# Substitutions at a nanobody interface with a LytTR-family response regulator

## The starting design and its seat on the target

The target is a two-component transcriptional regulator of the LytTR family, a class of bacterial proteins that control gene expression; the sequence used here may be one domain of it.

Target sequence: MIQVVIIEDEFNAQNTLSKLLEYTQKDIEIIAKIDSVDKAIQFLKTHTPDLVFMDIELIGGNAFSILDALKNISFKIIFTTAYDDFAIQAIRVDAVDYLLKPIDSDELTACVDRFRVAYKQDKKLKNLEKKVEAFEAKEEQKNLLIKTTQEQHILPLNDIIRCQSDGSYTIFYTADKKIMSARNLKYYENILSDQIFVRVHQSHLVNINYIESIILSNILLKDGEKIPLASRKKSYLKQFLANL

The binder is a nanobody, a single antibody domain that contacts its target mainly through three loops, CDR1 to CDR3.

Starting design: QVQLVESGGGLVQAGGSLRLSCAASGNIDRILSMGWYRQTPGSQRELVATISYSRYGNAGNTNYVDSVKGRFTISGDNAKNTVYLQMSSLKPEDTAVYYCNLLSVDEPRLGVYNYWGQGTQVTVSS

Predicted complex (target, then binder):
């Protein structure tokens, strides 16, 4: 899913663009709608969307005030404007397009399609960079300390097949044993979420290297075990695996 | 109605430490980020530190203004909607009113809301 932010201070314009995107674009998710320069700067300093629709004229400044406040911009921008004379300024910002208000659905689709081309290329490069980093990190094998009631275990992350919730405890599954930890699944999700583990169900955290396939509402593991997959996680997991 | 209550400010000698805390209460849909800004008389508020949250509530990235990197640490207790600023190796130029900030999103409309605390004074004497 392409993460989209709308920066527009007029409610009707904001709502119109939101509805057009939801109606015409099935692979996007609007994650925020922002109506001021100050809120936009605060949001963009702490969150990184894929695509931003940005009105040039905003209360409290203009779109370029937002861009000047940010040091590095990793998202793509589509400007929206009521004025046809903006095109020259839009060219100065890398990977930018623009739309005249009132926004036409065919023009919106054409702009988003041009973004999709650039986005697909950048994602391929980013995935290559992640694969190189993961390969290099393989030689510095990461371990997890697991405390049980009687002992402490040190397990390489790659040896952990999955984690399962058992009330307030977590069961770790490896090829040859099960380890029950006194910490809940949420605690381990927080530690492992930036690693090779994905939370696929309220009760299950799964190592992606052990996933064989996705079958209906289940994940089939390489050892033959079937793990329930929450319906809202299905699209995310399929996209994640397809991009490996 | 969201309320932010700061605590932990005060007077400290240069080189000393303080810990600020900010508790958010009221009806908050989803927190996007919490953080600290500071202001001296006659100046605009400047960012000090922020901590972001994922859509699942996990603590994410921290961000710091260059002048406090290595000296200040932001942390959060998401279960209590509370953020902390551990300030170490304080300098007289750190003297300011420190404001807590909370940025939230309204889940159904996806509107972003910005909330500020009353501020707490930090004074670093030489």
């Amino acid at each position: 899913m392409i993460q989209v932010v709308i920066i527009e201070d007029e409610f009707n314009a904001q709502n119109t663009l939101s509805k057009l995107l939801e109606y015409t674009q099935k692979d996007i998710e609007i994650i925020a709608k922002i109506d001021s320069v100050d809120k936009a700067i605060q949001f963009l300093k702490t969150h990184t969307p894929d695509l931003v629709f940005m009105d040039i004229e905003l209360i409290g400044g203009n779109a370029f005030s937002i861009l000047d406040a940010l040091k590095n911009i990793s998202f793509k921008i589509i400007f929206t404007t009521a004025y046809d004379d903006f095109a020259i300024q839009a060219i100065r910002v890398d990977a930018v397009d623009y739309l005249l208000k009132p926004i036409d659905s065919d023009e919106l689709t054409a702009c988003v399609d041009r973004f999709r081309v650039a986005y697909k290329q950048d994602k391929k490069l980013k995935n290559l960079e992640k694969k190189v980093e993961a390969f290099e990190a393989k030689e510095e094998q990461k371990n997890l300390l697991i405390k049980t009631t009687q002992e402490q275990h040190i397990l390489p992350l790659n040896d952990i097949i999955r984690c399962q919730s058992d009330g307030s405890y977590t069961i770790f599954y490896t090829a040859d044993k099960k380890i029950m930890s006194a910490r809940n699944l949420k605690y381990y999700e927080n530690i492992l979420s930036d690693q090779i583990f994905v939370r696929v169900h309220q009760s299950h955290l799964v190592n992606i290297n052990y996933i064989e396939s996705i079958i209906l509402s289940n994940i089939l593991l390489k050892d033959g075990e079937k793990i329930p997959l929450a319906s809202r996680k299905k699209s995310y997991l399929k996209q994640f695996l397809a991009n490996l | 109605q969201v309320q932010l209550v700061e605590s932990g400010g005060g007077l400290v000698q240069a080189g000393g430490s303080l810990r600020l805390s900010c508790a958010a209460s009221g009806n908050i849909d989803r927190i996007l980020s919490m953080g600290w800004y500071r202001q001296t008389p006659g100046s605009q508020r400047e960012l000090v530190a922020t901590i972001s949250y994922s859509r699942y509530g996990n603590a994410g990235n921290t961000n710091y203004v260059d002048s406090v990197k290595g000296r200040f640490t932001i942390s959060g207790d998401n279960a209590k909607n509370t953020v902390y600023l551990q300030m170490s190796s304080l300098k007289p130029e750190d003297t300011a009113v420190y404001y807590c900030n909370l940025l939230s999103v309204d889940e159904p409309r996806l509107g972003v809301y910005n909330y500020w605390g009353q501020g707490t004074q930090v004074t670093v004497s030489s």

Residues are numbered sequentially along each chain as shown, not by an antibody numbering scheme. Every structure and every binding effect described here is a computer prediction; none has been measured.

The starting design is modelled against a helical stretch of the target (Asp38 to Thr46), the loop residue His47, and a neighboring segment from Glu29 to Ile34. In CDR1, binder Leu32 packs against target Phe43 and His47, and its backbone hydrogen-bonds to His47. Binder Ser33, Thr50 and Ser52 lie against target Thr46. In CDR3, Leu103 rests on target Gln42 and Phe43, while Leu110 and Val112 run beside the Ile30 to Ile34 segment, each sharing a backbone-to-backbone hydrogen bond with Lys33. Asn114 hydrogen-bonds to target Gln42. Two salt bridges complete the picture: binder Arg55 with target Glu29, and binder Asp66 with target Lys71.

Each design below places one or two substitutions in the best sequence so far, called the parent sequence. A design becomes the new parent only if it is predicted to bind better.

## CDR3 against the helix and the Lys33 strand

Asparagine in place of Leu103 — predicted call: much worse. In the parent sequence this CDR3 leucine packs on target Gln42 and Phe43. With asparagine, the model finds no reliable placement for the binder, so there are no new contacts to compare. A likely reason is that asparagine lacks leucine's nonpolar bulk, which suits the aromatic Phe43. The parent sequence stays as it was.

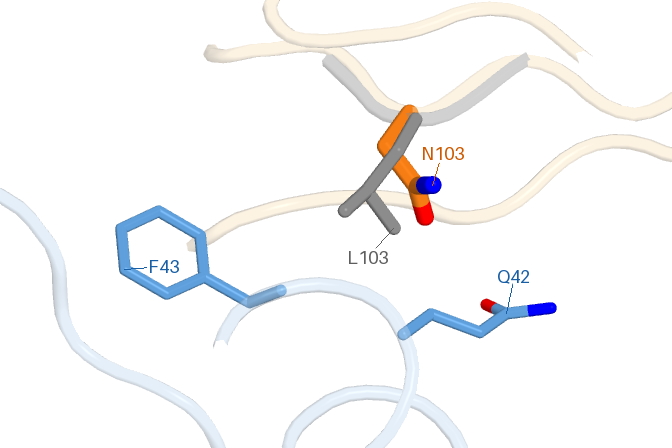
Asparagine in place of Leu103, near target Gln42 and Phe43, laid onto the earlier design's pose, with the old side chain in gray, the new one in orange and the target's residues in blue. The close-ups each come from a single predicted structure, whose polar contacts are dashed; the text follows the consensus of the predictions, so the two can differ.

Predicted affinity for the variant with proline in place of Leu110 and leucine in place of Gly111 goes up. Proline keeps the contacts leucine had with target Ile30, Ile31, Ala32 and Lys33, including the backbone hydrogen bond to Lys33. At position 111, glycine only grazes Lys33, whereas leucine packs against it. Val112 also gains contact with Ala32, though Asn114 loses its hydrogen bond to Gln42. The added nonpolar surface at 111 may help, but the two substitutions are not separated. This design becomes the parent sequence.

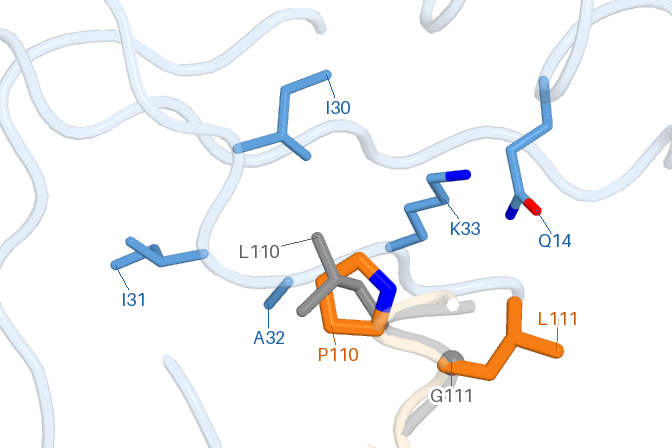
Proline in place of Leu110 and leucine in place of Gly111, with target Gln14, Ile30, Ile31, Ala32 and Lys33.

## CDR2 beside Thr46 and His47

By the model's reckoning, the variant with glycine in place of Ser52 is a much stronger binder than the parent sequence. Both the CDR2 serine and its replacement make only slight contact with target Thr46 and His47, so the gain does not come from new contacts at this position. The changes appear nearby: binder Ser33 and Tyr37 now hydrogen-bond to target Gln42, and Leu47 packs on it, while Ser33 gives up its contact with Thr46. Perhaps the smaller residue lets the binder settle differently, but the contacts do not prove it. The glycine is carried forward.

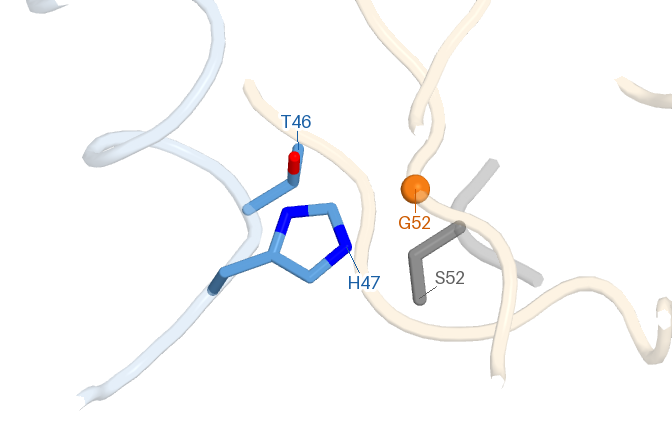
Glycine in place of Ser52, with target Thr46 and His47.

## CDR3 and CDR1 around Gln42 and Phe43

Leucine in place of Val105, when placed in the parent sequence, is predicted to shift binding to the target unfavorably, and by a large margin. The CDR3 valine makes only marginal contact with target Ile31, and the leucine variant yields no dependable pose. Both side chains are nonpolar and differ little in size, so the contacts offer no clear explanation for so large a loss. The parent sequence is kept.

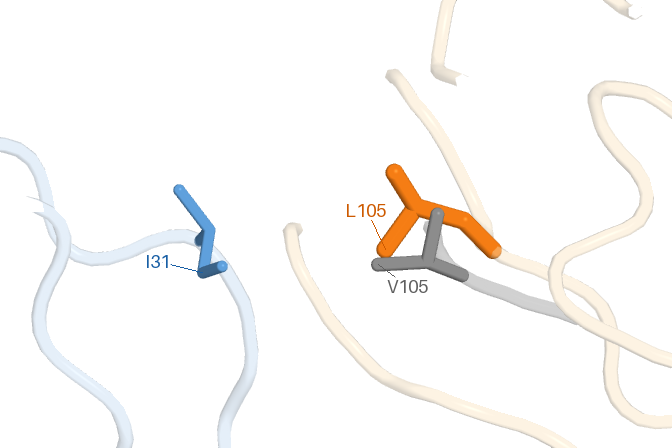
Leucine in place of Val105, near target Ile31, laid onto the earlier design's pose.

Histidine in place of Asn101 together with glutamine in place of Leu103 — predicted call: much worse. In the parent sequence, Asn101 hydrogen-bonds to target Gln42, and Leu103 now packs on Lys39 as well as Gln42 and Phe43. The model cannot place the double variant with confidence. Glutamine is close to leucine in length but polar, which may suit Phe43 poorly; how much the histidine contributes cannot be told from this pair. Neither substitution is kept.

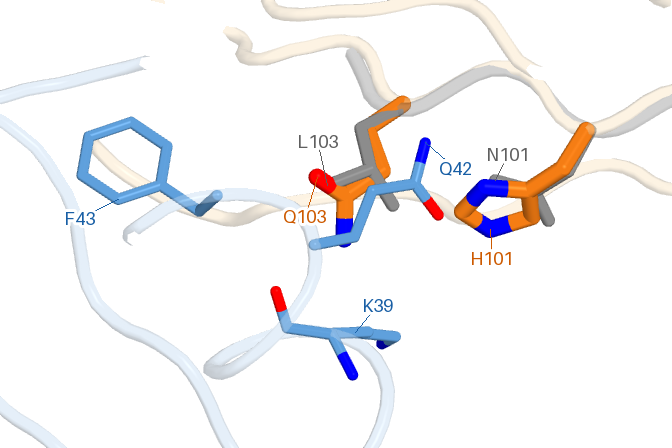
Histidine in place of Asn101 and glutamine in place of Leu103, near target Lys39, Gln42 and Phe43, laid onto the earlier design's pose.

Predicted affinity for the variant with phenylalanine in place of Leu32 and proline in place of Leu103 goes down sharply. Leu32, in CDR1, packs on target Phe43 and makes a backbone hydrogen bond to His47; Leu103 approaches the same phenylalanine from CDR3. No trustworthy pose emerges for the variant. Two leucines that share Phe43 are changed at once, one to a bulkier ring and the other to a more compact, rigid residue, so the loss cannot be assigned to either. The parent sequence remains.

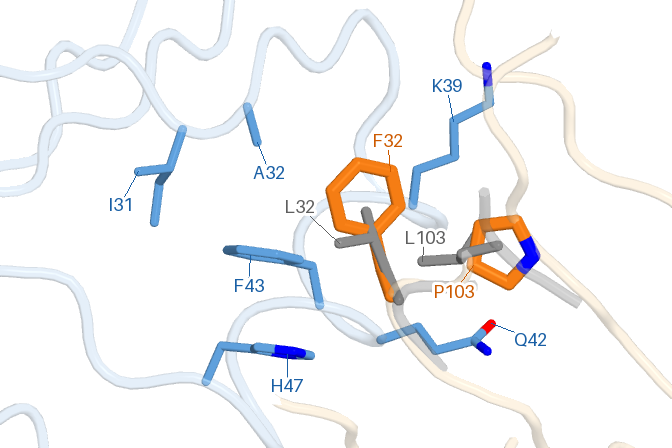
Phenylalanine in place of Leu32 and proline in place of Leu103, with target Phe43, His47, Gln42 and Lys39 among the residues drawn, laid onto the earlier design's pose.

By the model's reckoning, the variant with leucine in place of Ser33 is a much weaker binder than the parent sequence. This CDR1 serine hydrogen-bonds to target Gln42, and the model offers no convincing pose once it is replaced. Leucine's side chain is larger and cannot form a hydrogen bond, a plausible reason for the loss beside a polar glutamine. The serine stays.

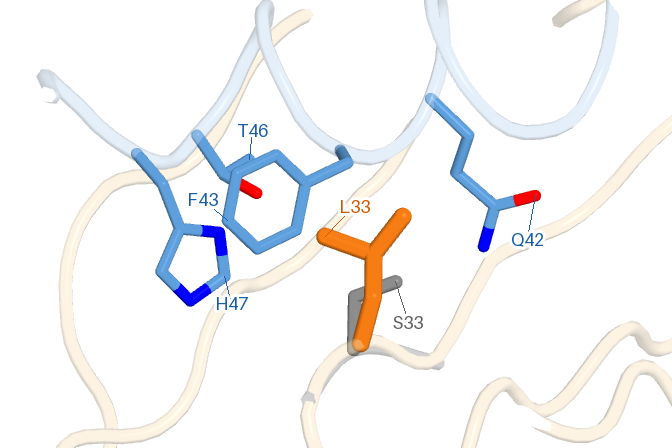
Leucine in place of Ser33, near target Gln42, Phe43, Thr46 and His47, laid onto the earlier design's pose.

## The end of CDR3 beside Lys39

Serine in place of Asn114, when placed in the parent sequence, is predicted to shift binding to the target favorably. Asparagine packs on target Lys39 at this point, having already lost its earlier hydrogen bond to Gln42, and serine packs on the same lysine. Both residues are polar and uncharged, and serine is the smaller. The listed contacts are the same before and after, so they do not account for the gain. Serine enters the parent sequence.

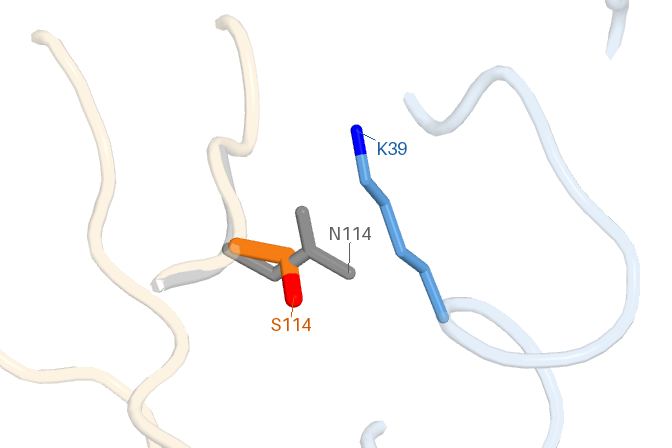
Serine in place of Asn114, with target Lys39, the old binder laid onto the new pose.

Glycine in place of Ser114 — predicted call: worse. The serine's packing on target Lys39 shrinks to a faint touch, and binder Leu47 loses its contact with Gln42. Glycine has no side chain to set against the lysine, which probably explains at least the local part of the loss. Serine is retained.

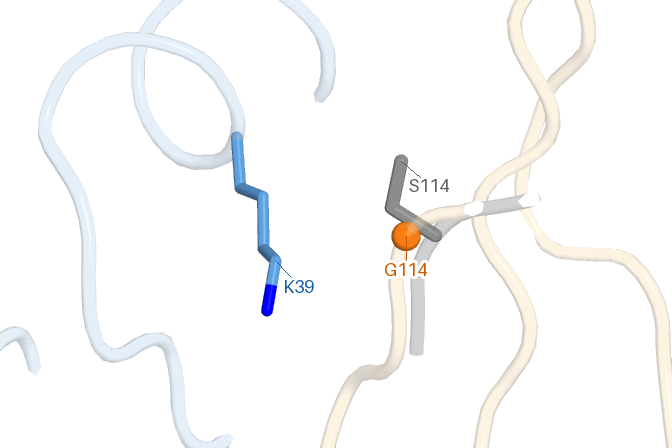
Glycine in place of Ser114, with target Lys39.

## CDR1 facing Gln42

Predicted affinity for the variant with histidine in place of Gly35 goes down by a wide margin. The glycine, at the end of CDR1, lies close to target Gln42 with little real contact. Histidine does pack on Gln42, but its neighbors pay for it: Ser33 trades its hydrogen bond to Gln42 for contact with Thr46, and both Tyr37 and Leu47 stop packing on Gln42. The larger side chain probably crowds a spot that several binder residues share. The glycine is kept.

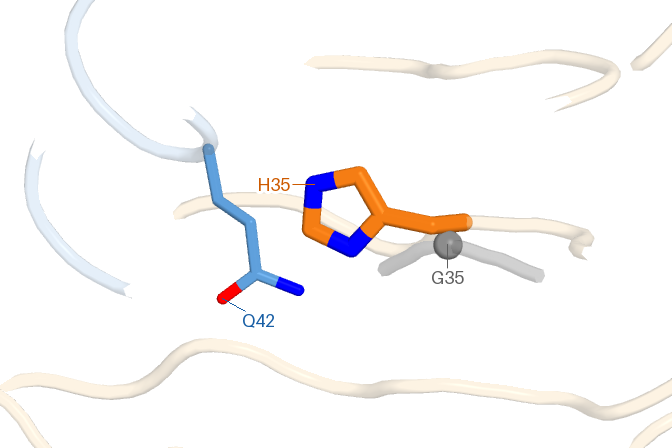
Histidine in place of Gly35, with target Gln42.

## CDR2 and CDR3 along the strand and helix

By the model's reckoning, the variant with lysine in place of both Arg55 and Val112 is a much weaker binder than the parent sequence. Arg55, in CDR2, forms a salt bridge with target Glu29. Val112, in CDR3, packs on Ala32, Lys33 and Ile34, and its backbone hydrogen-bonds to Lys33 and Lys39. The variant has no pose the model can vouch for. Lysine at 55 preserves the positive charge, while lysine at 112 brings a new one near two target lysines; that may be the costlier change, but the pair does not isolate it. The parent sequence is unchanged.

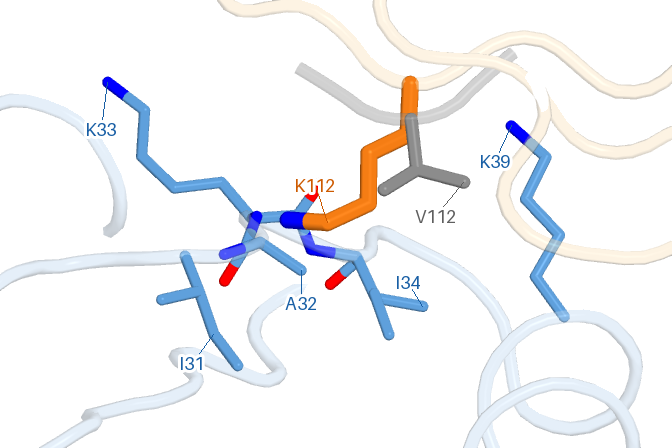
Lysine in place of Val112, near target Ile31, Ala32, Lys33, Ile34 and Lys39, laid onto the earlier design's pose.

Phenylalanine in place of Leu103 with methionine in place of Tyr113, when placed in the parent sequence, is predicted to shift binding strongly and unfavorably. Leu103 packs on target Lys39, Gln42 and Phe43, whereas Tyr113 has only slight contact with Lys39. The model gives no pose firm enough to interpret. Phenylalanine is nonpolar like leucine but bulkier, so a poor fit at 103 is possible, with the methionine's share unknown. Both original residues remain.

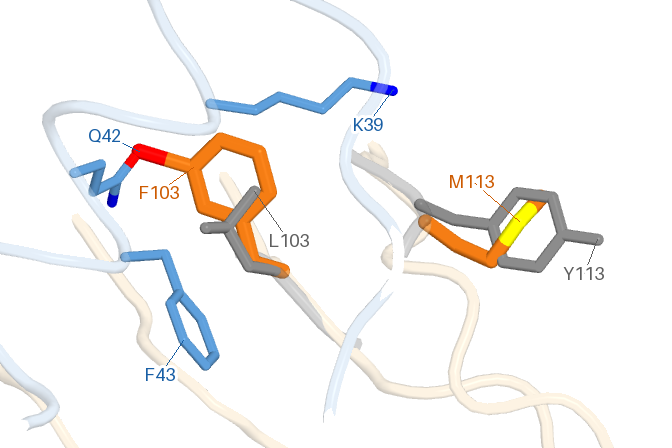
Phenylalanine in place of Leu103 and methionine in place of Tyr113, with target Lys39, Gln42 and Phe43.

Alanine in place of Pro110 together with phenylalanine in place of Leu111 — predicted call: about the same. Alanine keeps the backbone hydrogen bond to target Lys33 and the packing on Ile30 and Lys33, exchanging contact with Ile31 for contact with Ala32. Phenylalanine still packs on Lys33 and also reaches target Phe11 and Gln14. The extra contacts bring no clear predicted gain, perhaps because the main interactions were already in place. The parent sequence is kept.

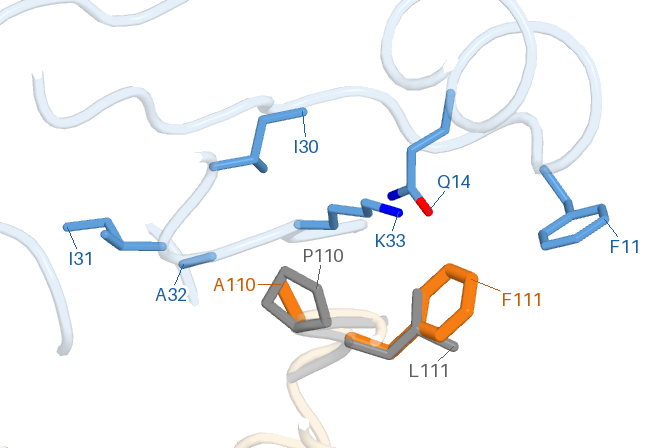
Alanine in place of Pro110 and phenylalanine in place of Leu111, with target Phe11, Gln14, Ile30, Ile31, Ala32 and Lys33.

Predicted affinity for the variant with valine in place of Leu103 goes down, again by a large margin. The leucine's contacts with target Lys39, Gln42 and Phe43 have no reliable counterpart in the variant, for which no firm pose is found. Valine is nonpolar too, but shorter, so nonpolar character alone does not seem to satisfy this position; leucine's reach probably matters as well. Leucine stays.

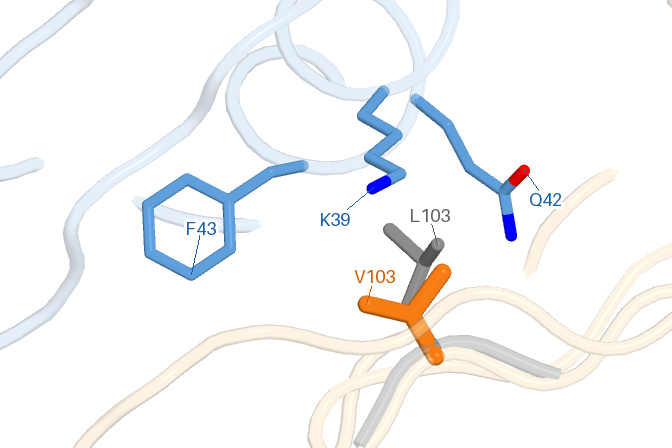
Valine in place of Leu103, near target Lys39, Gln42 and Phe43, laid onto the earlier design's pose.

By the model's reckoning, the variant with tyrosine in place of Leu103 and arginine in place of Ser114 is a much weaker binder than the parent sequence. Leu103 packs on target Lys39, Gln42 and Phe43, and Ser114 also packs on Lys39. The variant's placement is too uncertain to read. Tyrosine is bulkier than leucine and carries a polar hydroxyl, while arginine adds positive charge near a lysine; either could hurt, and the pair does not say which does. Neither is adopted.

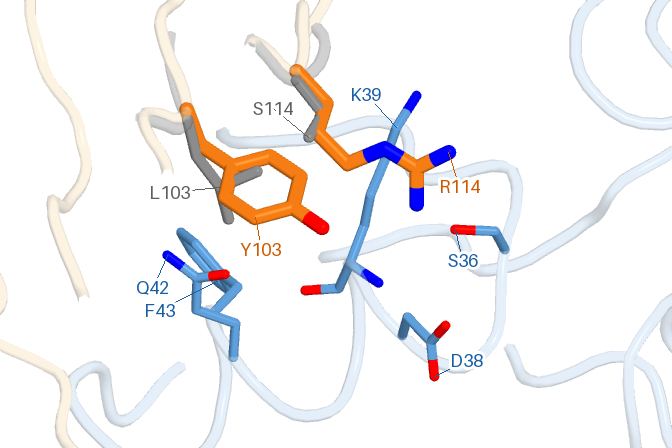
Tyrosine in place of Leu103 and arginine in place of Ser114, with target Lys39, Gln42 and Phe43 among the residues drawn, laid onto the earlier design's pose.

## The CDR2 loop and its neighbors

Phenylalanine in place of Tyr53 with leucine in place of Tyr56, when placed in the parent sequence, is predicted to leave binding to the target about where it was. Residue 53 makes a backbone hydrogen bond to target His47 before and after, and residue 56 has no lasting target contact in either case. A bond made by the backbone need not depend on the side chain, which fits the small effect. The tyrosines remain.

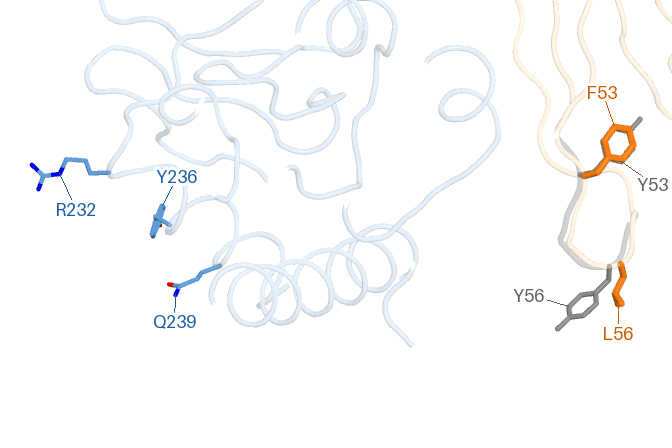
Phenylalanine in place of Tyr53 and leucine in place of Tyr56, with target Arg232, Tyr236 and Gln239.

Lysine in place of Gly52 together with arginine in place of Tyr113 — predicted call: much worse. Lysine packs on target His47, where glycine had only light contact, and arginine touches Lys39 as slightly as tyrosine did. The whole pose shifts, however. Ser114 gains a hydrogen bond to Gln42, while Ser33 and Tyr37 lose theirs and Tyr37 no longer packs there. Adding two positive charges near a lysine-rich surface may be unfavorable, though the pair does not show which substitution moves the binder. The parent sequence stands.

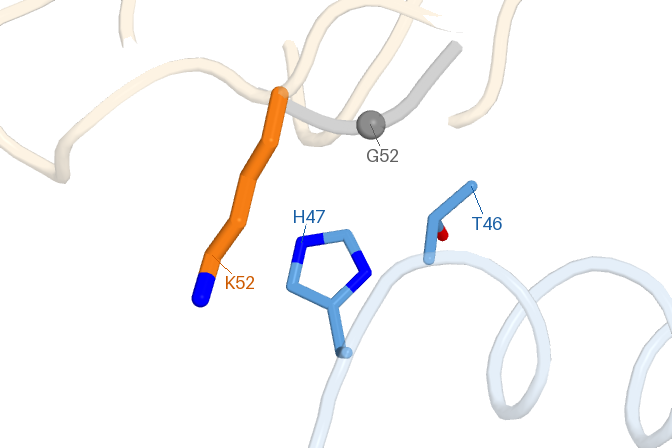
Lysine in place of Gly52, with target Thr46 and His47.

## The final design

The best design carries glycine at 52, proline at 110, leucine at 111 and serine at 114. Its predicted binding is much better than that of the starting design, and the model is confident of its interface.

Final design: QVQLVESGGGLVQAGGSLRLSCAASGNIDRILSMGWYRQTPGSQRELVATIGYSRYGNAGNTNYVDSVKGRFTISGDNAKNTVYLQMSSLKPEDTAVYYCNLLSVDEPRPLVYSYWGQGTQVTVSS

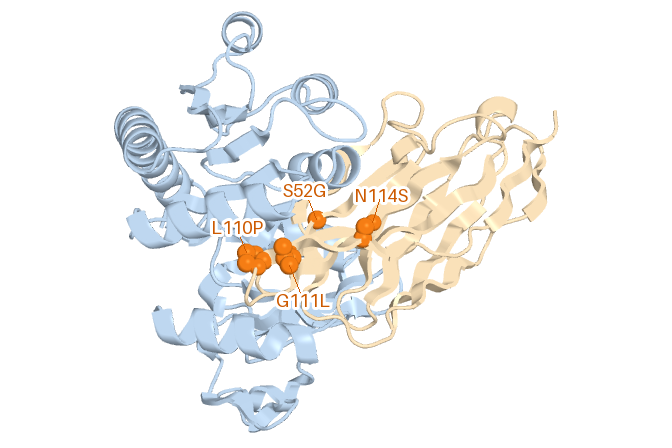
The whole final complex, with the target in pale blue, the binder in pale orange and the side chains that differ from the start shown as orange spheres.

## What this target wants from a binder

The predictions favor a binder that sets a nonpolar side chain of the right size against Phe43. Leucine at binder position 103 fills that role, packing on Lys39, Gln42 and Phe43. Asparagine and valine each fail there on their own, and glutamine, proline, phenylalanine and tyrosine fail in company with other changes. Leu32 supports the same region from CDR1, although its replacement was tried only alongside a change at 103.

Around Gln42, the predictions favor small or polar neighbors: serine at 33, where leucine is costly, and glycine at 35, where histidine displaces other contacts. Tyr37 and Asn101 also hydrogen-bond to Gln42 in the final model.

Along the Ile30 to Ile34 segment, backbone hydrogen bonds to Lys33 from positions 109, 110 and 112 go with modest nonpolar side chains. Proline with leucine at 110 and 111 is expected to do about as well as alanine with phenylalanine. Val112 fits this nonpolar stretch, and lysine there is best avoided, with the caution that it was tested only together with a change at Arg55. Val105 is best left alone too, for reasons the contacts do not reveal.

Beside Lys39, a small polar serine at 114 is favored over asparagine and glycine. Near Thr46 and His47, glycine at 52 is favored over serine. Extra positive charge at 52, 113 or 114 appears unwise on a surface containing Lys33, Lys39 and Lys45, though each such test combined two changes. Positive charge does have a place opposite Glu29, where Arg55 forms its salt bridge, and negative charge suits Lys71, which pairs with Asp66; neither pairing was tested alone.